Changes to a minibinder against a bacterial DUF3143 domain-containing protein

Target sequence: MAALPPESTPLNQHSLPALEAWLQQLGAVRMDDTPCQWMLERSEWRALLLLEREDLKVIWHPGSLEAMVQCSLPYGLSRADVEAAIQAGP

Starting binder sequence: GKAYLETYEEDGDIKIQGILELDNPPDFLVFADKDGVYVNVFSENPEGGFFEFDFDEDITVDDVFERLKEYLESPEDYEDLKEFLEEIFDRLR

Folding the sequences together gives this model.
Amino acid sequence: MAALPPESTPLNQHSLPALEAWLQQLGAVRMDDTPCQWMLERSEWRALLLLEREDLKVIWHPGSLEAMVQCSLPYGLSRADVEAAIQAGP
Amino acid sequence: GKAYLETYEEDGDIKIQGILELDNPPDFLVFADKDGVYVNVFSENPEGGFFEFDFDEDITVDDVFERLKEYLESPEDYEDLKEFLEEIFDRLR
Repeated sequence: MAALPPESTPLNQHSLPALEAWLQQLGAVRMDDTPCQWMLERSEWRALLLLEREDLKVIWHPGSLEAMVQCSLPYGLSRADVEAAIQAGP
Repeated sequence: GKAYLETYEEDGDIKIQGILELDNPPDFLVFADKDGVYVNVFSENPEGGFFEFDFDEDITVDDVFERLKEYLESPEDYEDLKEFLEEIFDRLR
């Protein structure tokens, strides 16, 4: 696996193995045999990360039983912007 | 290359998610259902894109292959892409 592209690189200009490596470096764990569903755990929330048709969907589950929060991050966004959005939480 | 396919049901309809990681660029993220095939090509150069193939237009596996093979750098990847697409179409039946 080569080093990741610069963080300003849009997600859709990564190889898929590079995106998988990035998600692993972020701390996400693959949920299934396909690399399309990932779970990221933090102390205050969990996030389900889904590789969808045109975007990376993020579904946050807050530590309480409050309603889930979600957003869709188009693959044309930079990895830095997507990472910041994910880590900001619900 | 490596191929990942998952078939599942949603509201009684078959849905397919797939990833094809070729030995040479590009890589493909594919979704398919009764309505069509939806492909995201992950590539820097040439820049990839999103492609939608609607089954209402009598689209065949060969039609999808011919459109996507334009992104392949090497003929040695043609068979991997074709086999991946054929498996997707077979699962939709």

All structures and outcomes were computed rather than measured, with each effect judged by comparing predicted interfaces.

Round 1 changed the binder's leucine 5 to tyrosine and phenylalanine 31 to leucine, and came out far behind the starting design in the prediction. Leu31 lay against target Glu52 and Arg53, as phenylalanine had, while Tyr5 only grazed target Thr34. Binder Ile19 and Asp27 lost contact with target Leu16 and Ser15 respectively, suggesting a looser fit.

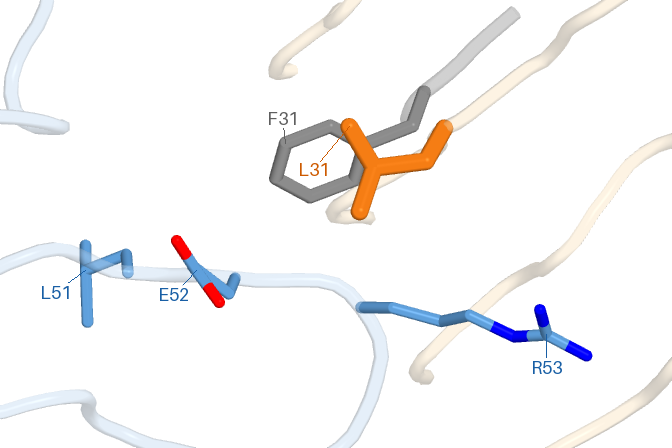
Phenylalanine 31 to leucine beside target Leu51, Glu52 and Arg53, with the old side chain gray, the new orange and target residues blue. Only one of the repeated predictions is pictured each time, with dashes for its possible hydrogen bonds; the discussion ignores those that don't recur across predictions.

Round 2 changed isoleucine 19 to phenylalanine and aspartate 33 to tryptophan. The variant was expected to be a far weaker binder and could not be placed reliably. Ile19 had nestled against target Leu16, Pro35 and Cys36, and binder Asp33 had formed a salt bridge with target Arg53. Crowding or the lost charge could have been responsible.

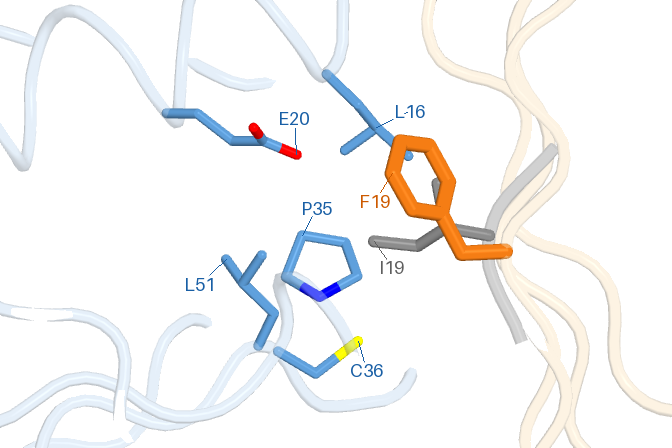
Isoleucine 19 to phenylalanine near target Leu16, Pro35 and Cys36.

In round 3, tyrosine 4 to phenylalanine and leucine 5 to arginine, both on the first strand, came out behind in the prediction. Phe4 kept tyrosine's contact with target Thr34 but lost Pro35, and Arg5 found no lasting partner. The starting design remained the running best.

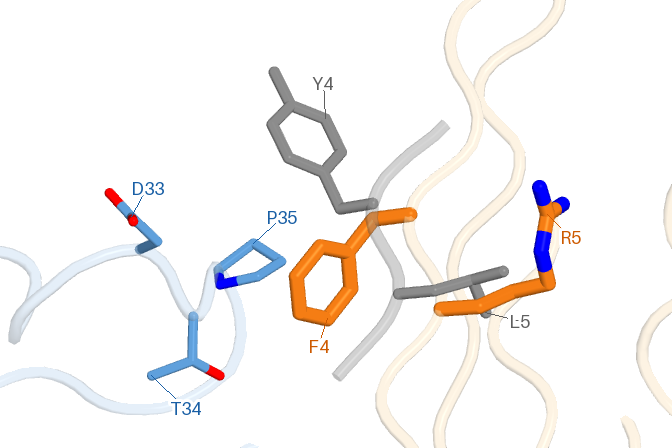
Tyrosine 4 to phenylalanine and leucine 5 to arginine near target Thr34 and Pro35.

Round 4 paired glutamine 17 to serine with glutamate 21 to tyrosine and came out about level in the prediction, so neither was kept. Tyr21 replaced a like-charge approach to target Glu20 with a hydrogen bond and covered more of that helix. Losses may have offset this: the shorter Ser17 missed target Cys36, and binder Ser43 lost its backbone hydrogen bond with target Asn12.

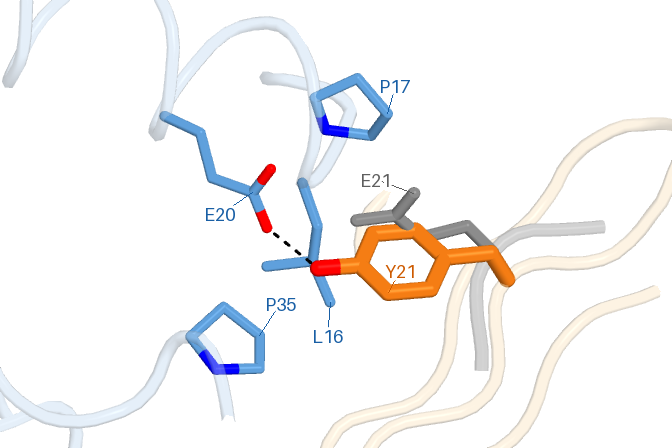
Glutamate 21 to tyrosine near target Leu16, Pro17, Glu20 and Pro35.

Round 5 tried glutamate 21 to glutamine and aspartate 33 to methionine. A weaker binder was expected. Gln21 removed the negative charge near target Glu20 but only brushed the helix, while Met33 gave up the salt bridge to target Arg53. Neither neutral side chain made a firm contact in return.

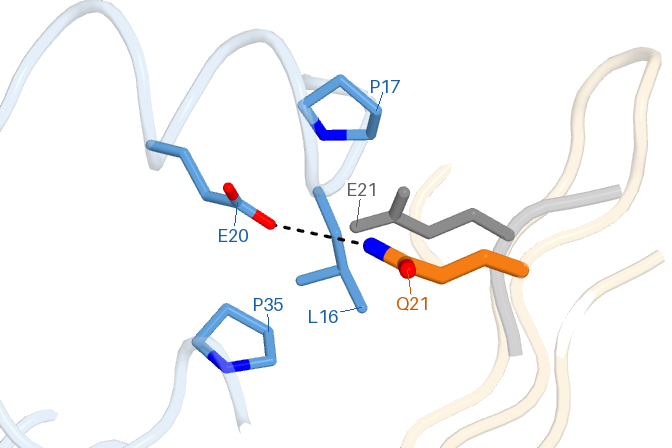
Glutamate 21 to glutamine near target Pro17 and Glu20.

Round 6 changed glutamate 6 to lysine and phenylalanine 31 to methionine, came out ahead in the prediction and became the running best. Glu6 had sat near the similarly charged target Asp32, whereas Lys6 formed a salt bridge with it and leaned on target Thr34. Met31 retained contact with target Glu52 and Arg53. The charge reversal seemed the likelier cause, although it was not tested alone.

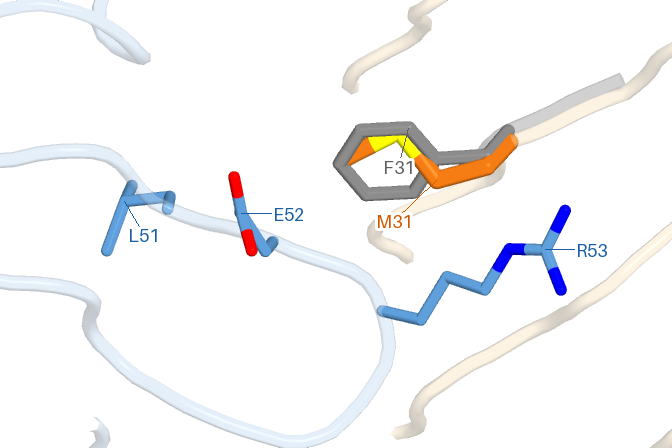
Phenylalanine 31 to methionine near target Glu52 and Arg53.

In round 7, lysine 6 to tyrosine and aspartate 27 to isoleucine fell far behind in the prediction, with no dependable binding position. The changes removed the charge paired with target Asp32 and the side chain that hydrogen-bonded to the backbone of target Leu16, a role isoleucine could not fill.

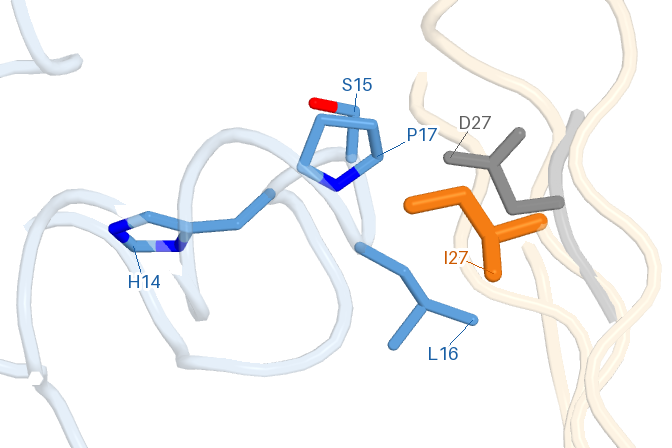
Aspartate 27 to isoleucine, overlaid on the earlier design's pose, near target Ser15 and Leu16.

Round 8 combined glutamine 17 to asparagine with phenylalanine 50 to lysine. Predicted binding was about unchanged, and the running best stayed. Lys50 added a salt bridge to the existing contact with target Glu54, but binder Asp33 lost its bridge to target Arg53, and Asn17 scarcely reached target Cys36. Gains and losses may have cancelled.

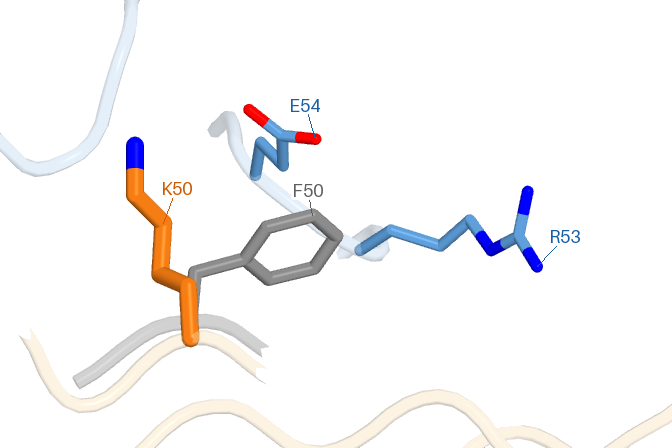
Phenylalanine 50 to lysine near target Arg53 and Glu54.

Round 9 changed isoleucine 19 to tyrosine and aspartate 27 to tyrosine. The design was expected to be a much weaker binder, and its placement was uncertain. Both original residues had touched target Leu16, so two large rings may have crowded that spot while displacing Asp27's hydrogen bond.

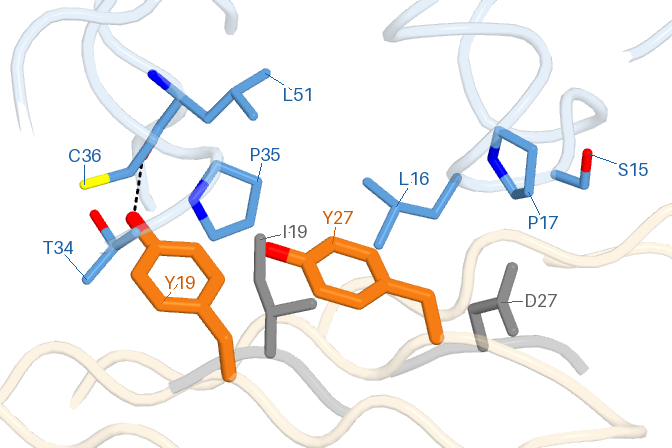
Isoleucine 19 to tyrosine and aspartate 27 to tyrosine near target Leu16, Pro35 and Cys36.

With methionine 31 to tryptophan and phenylalanine 42 to tyrosine, round 10 came out far behind in the prediction and gave no reliable complex. Phe42 had occupied a largely nonpolar patch formed by target Leu11, Asn12, Leu16, Leu19 and Tyr75. An added hydroxyl may have fitted poorly there, or tryptophan may have been too bulky beside target Glu52 and Arg53.

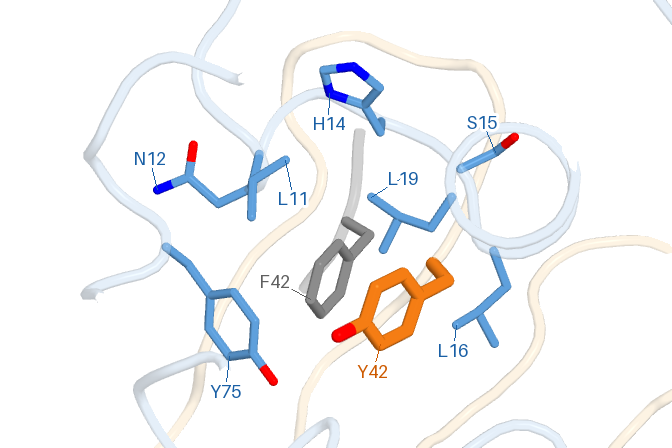
Phenylalanine 42 to tyrosine near target Leu11, Leu16, Leu19 and Tyr75.

Round 11 introduced isoleucine 19 to lysine and leucine 29 to valine. A far weaker binder was expected, with no trustworthy placement. Lysine would have brought a charge against target Leu16, Pro35 and Cys36, and valine might have fallen short of target Tyr75, which Leu29 had touched.

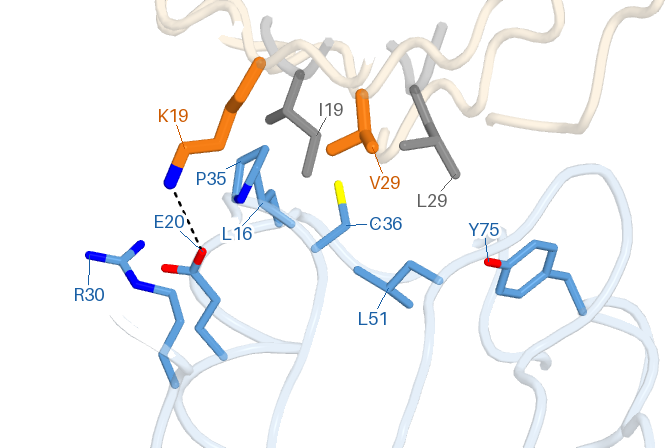
Isoleucine 19 to lysine and leucine 29 to valine near target Leu16, Cys36 and Tyr75.

Round 12, glutamate 21 to arginine with phenylalanine 50 to tyrosine, came out far behind in the prediction. Yet Arg21 formed a salt bridge with target Glu20, and Tyr50 stayed against target Glu54. Binder Phe42 lost touch with target Leu11, but the contacts did not clearly explain so large a drop.

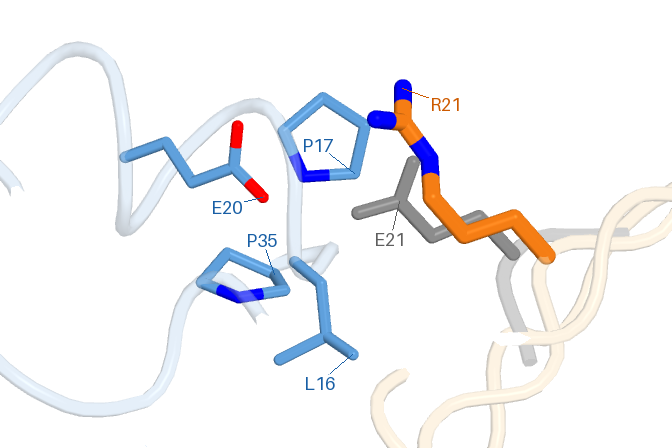
Glutamate 21 to arginine near target Pro17 and Glu20.

Round 13 changed the binder's leucine 5 to valine and glutamate 52 to asparagine, and was expected to give a much weaker binder. Val5 lost only a glancing contact with target Thr34, and Asn52 removed a like charge near target Glu54. These contacts left the result unexplained.

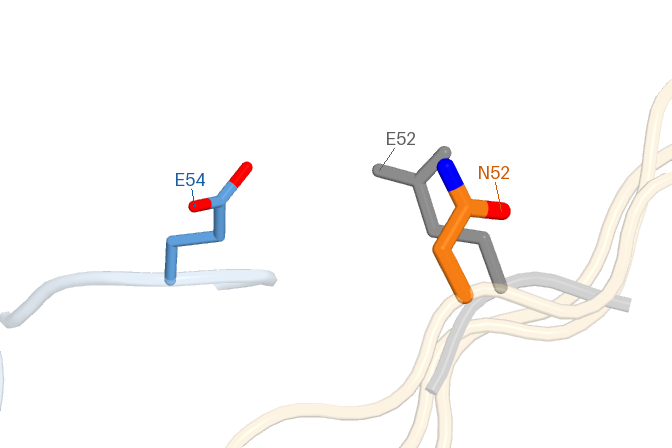
Binder glutamate 52 to asparagine near target Glu54.

In round 14, lysine 6 to methionine and phenylalanine 42 to glutamine landed far behind in the prediction. Met6 touched target Asp33 and Thr34 but could form no salt bridge. Gln42 hydrogen-bonded to the target backbone at Leu11 and His14 but no longer reached Leu19 or Tyr75. Binder Ser43 also lost its hydrogen bond with target Asn12.

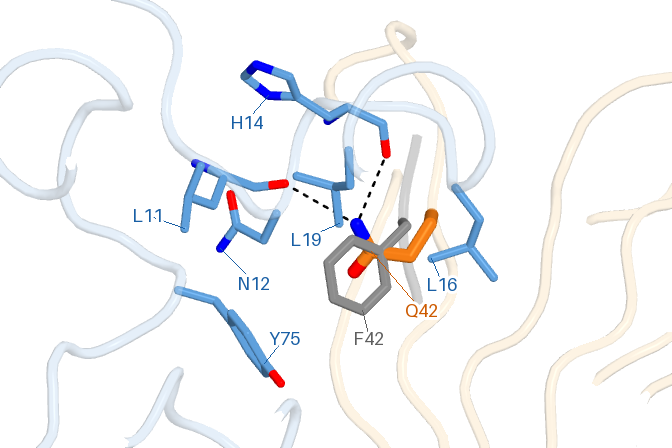
Phenylalanine 42 to glutamine near target Leu11, His14, Leu19 and Tyr75.

Round 15 tried tyrosine 38 to glutamate and phenylalanine 42 to tryptophan. The variant was expected to be a far weaker binder and could not be positioned with confidence. Glutamate removed the ring that had rested on target Arg53, and tryptophan may have been too large for the patch around target Leu16.

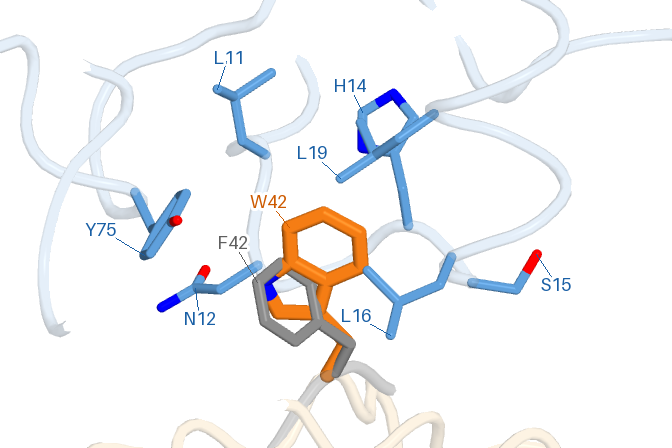
Phenylalanine 42 to tryptophan, overlaid on the earlier design's pose, near target Leu11, Leu16 and Tyr75.

Round 16 changed methionine 31 to phenylalanine and phenylalanine 50 to tyrosine. It came out ahead in the prediction and became the running best, retaining Lys6. The restored Phe31 met target Glu52 and Arg53 as methionine had, while Tyr50 reached target Arg53 as well as Glu54. More aromatic surface around that arginine may have helped. The result also suggested that Tyr50 alone had not caused the drop in round 12.

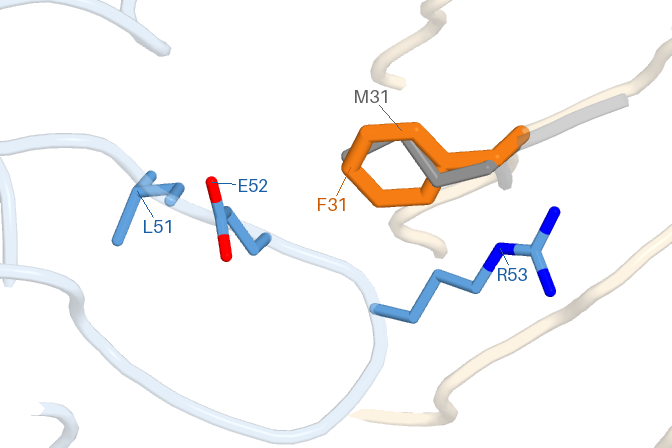
Methionine 31 to phenylalanine near target Glu52 and Arg53.

Round 17 paired glycine 18 to alanine with glutamate 21 to tyrosine, and a weaker binder was expected. Tyr21 again hydrogen-bonded to target Glu20, but binder Tyr4 came away from target Thr34 and Pro35. Position 18 had no lasting target contact in either form, so any effect of its added methyl group was probably indirect.

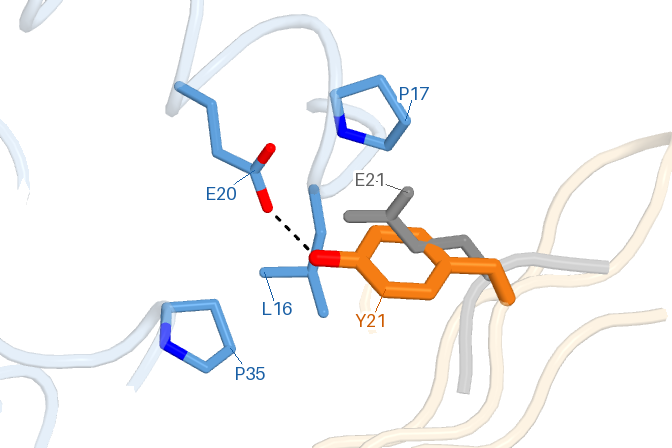
Glutamate 21 to tyrosine near target Leu16, Pro17 and Glu20.

In round 18, phenylalanine 42 to glutamine and glutamate 44 to serine came out far behind in the prediction. Ser44, in a loop, made firmer contact with target Gln13. As in round 14, Gln42 traded contact with target Leu19 and Tyr75 for backbone hydrogen bonds, and binder Ser43 lost its bond to target Asn12. The repetition suggested that these polar contacts could not replace the phenyl ring.

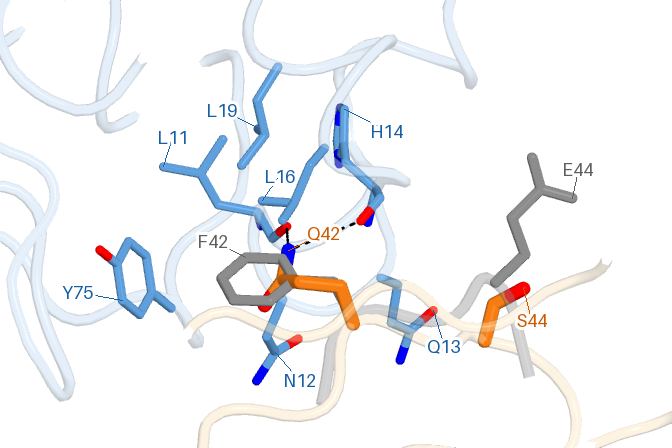
Phenylalanine 42 to glutamine and glutamate 44 to serine near target Asn12, Gln13, Leu19 and Tyr75.

Round 19 changed tyrosine 4 to arginine and valine 41 to isoleucine. The design was expected to be a stronger binder and became the running best. Arg4 exchanged contact with target Thr34 and Pro35 for a salt bridge with target Glu20, despite lying near target Arg30. Ile41, like valine, only grazed target Asn12. Binder Gln17 gained contact with target Pro35, and binder Lys6 paired with target Asp33 instead of Asp32. Arg4's bridge was a plausible cause, but neither change was isolated.

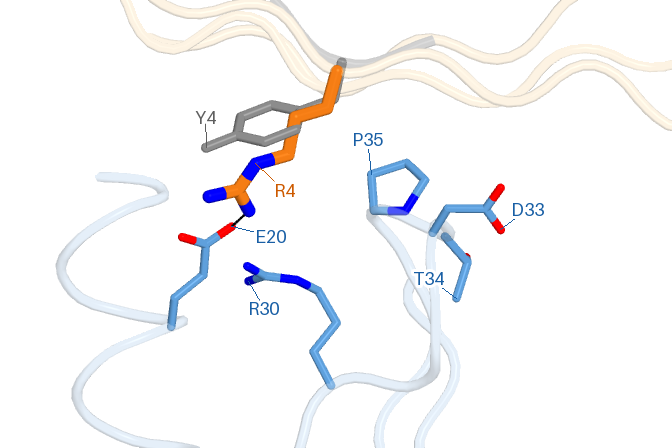
Tyrosine 4 to arginine near target Glu20, Arg30, Thr34 and Pro35.

The round 19 design was the best overall, far ahead of the start in the prediction and with a confidently modelled interface. It carried tyrosine 4 to arginine, glutamate 6 to lysine, valine 41 to isoleucine and phenylalanine 50 to tyrosine.

Final binder sequence: GKARLKTYEEDGDIKIQGILELDNPPDFLVFADKDGVYVNIFSENPEGGYFEFDFDEDITVDDVFERLKEYLESPEDYEDLKEFLEEIFDRLR

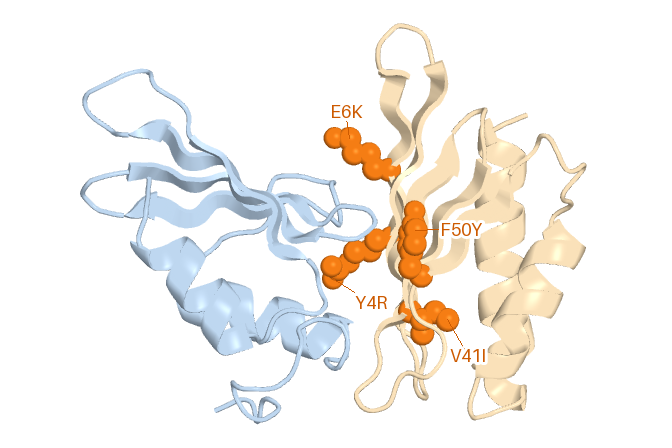
The final complex, with the target pale blue, the binder pale orange and side chains that differ from the start as orange spheres.

Because changes came in pairs, the preferences of single positions remained inferences. The predictions favored a nonpolar center on the binder's sheet: Phe42 against target Leu11, Leu16, Leu19 and Tyr75, Ile19 against target Leu16, Pro35 and Cys36, and Leu29 against target Tyr75. Around it, binder Asp27, Asn40 and Ser43 supplied hydrogen bonds to the target backbone. On one flank, the predictions favored aromatic residues at binder positions 31, 38 and 50 around target Arg53, with binder Asp33 balancing its charge. On the other, they favored positive side chains at binder positions 4 and 6, facing target Glu20, Asp32 and Asp33.

The predictions disfavored variants with a ring or a positive charge at binder position 19, a larger or more polar residue at 42, or a loss of aspartate at 27 or 33. No variant that replaced binder Glu21 came out ahead, even when it gained a hydrogen bond or salt bridge, so an attractive new contact had to be weighed against the rest of the design.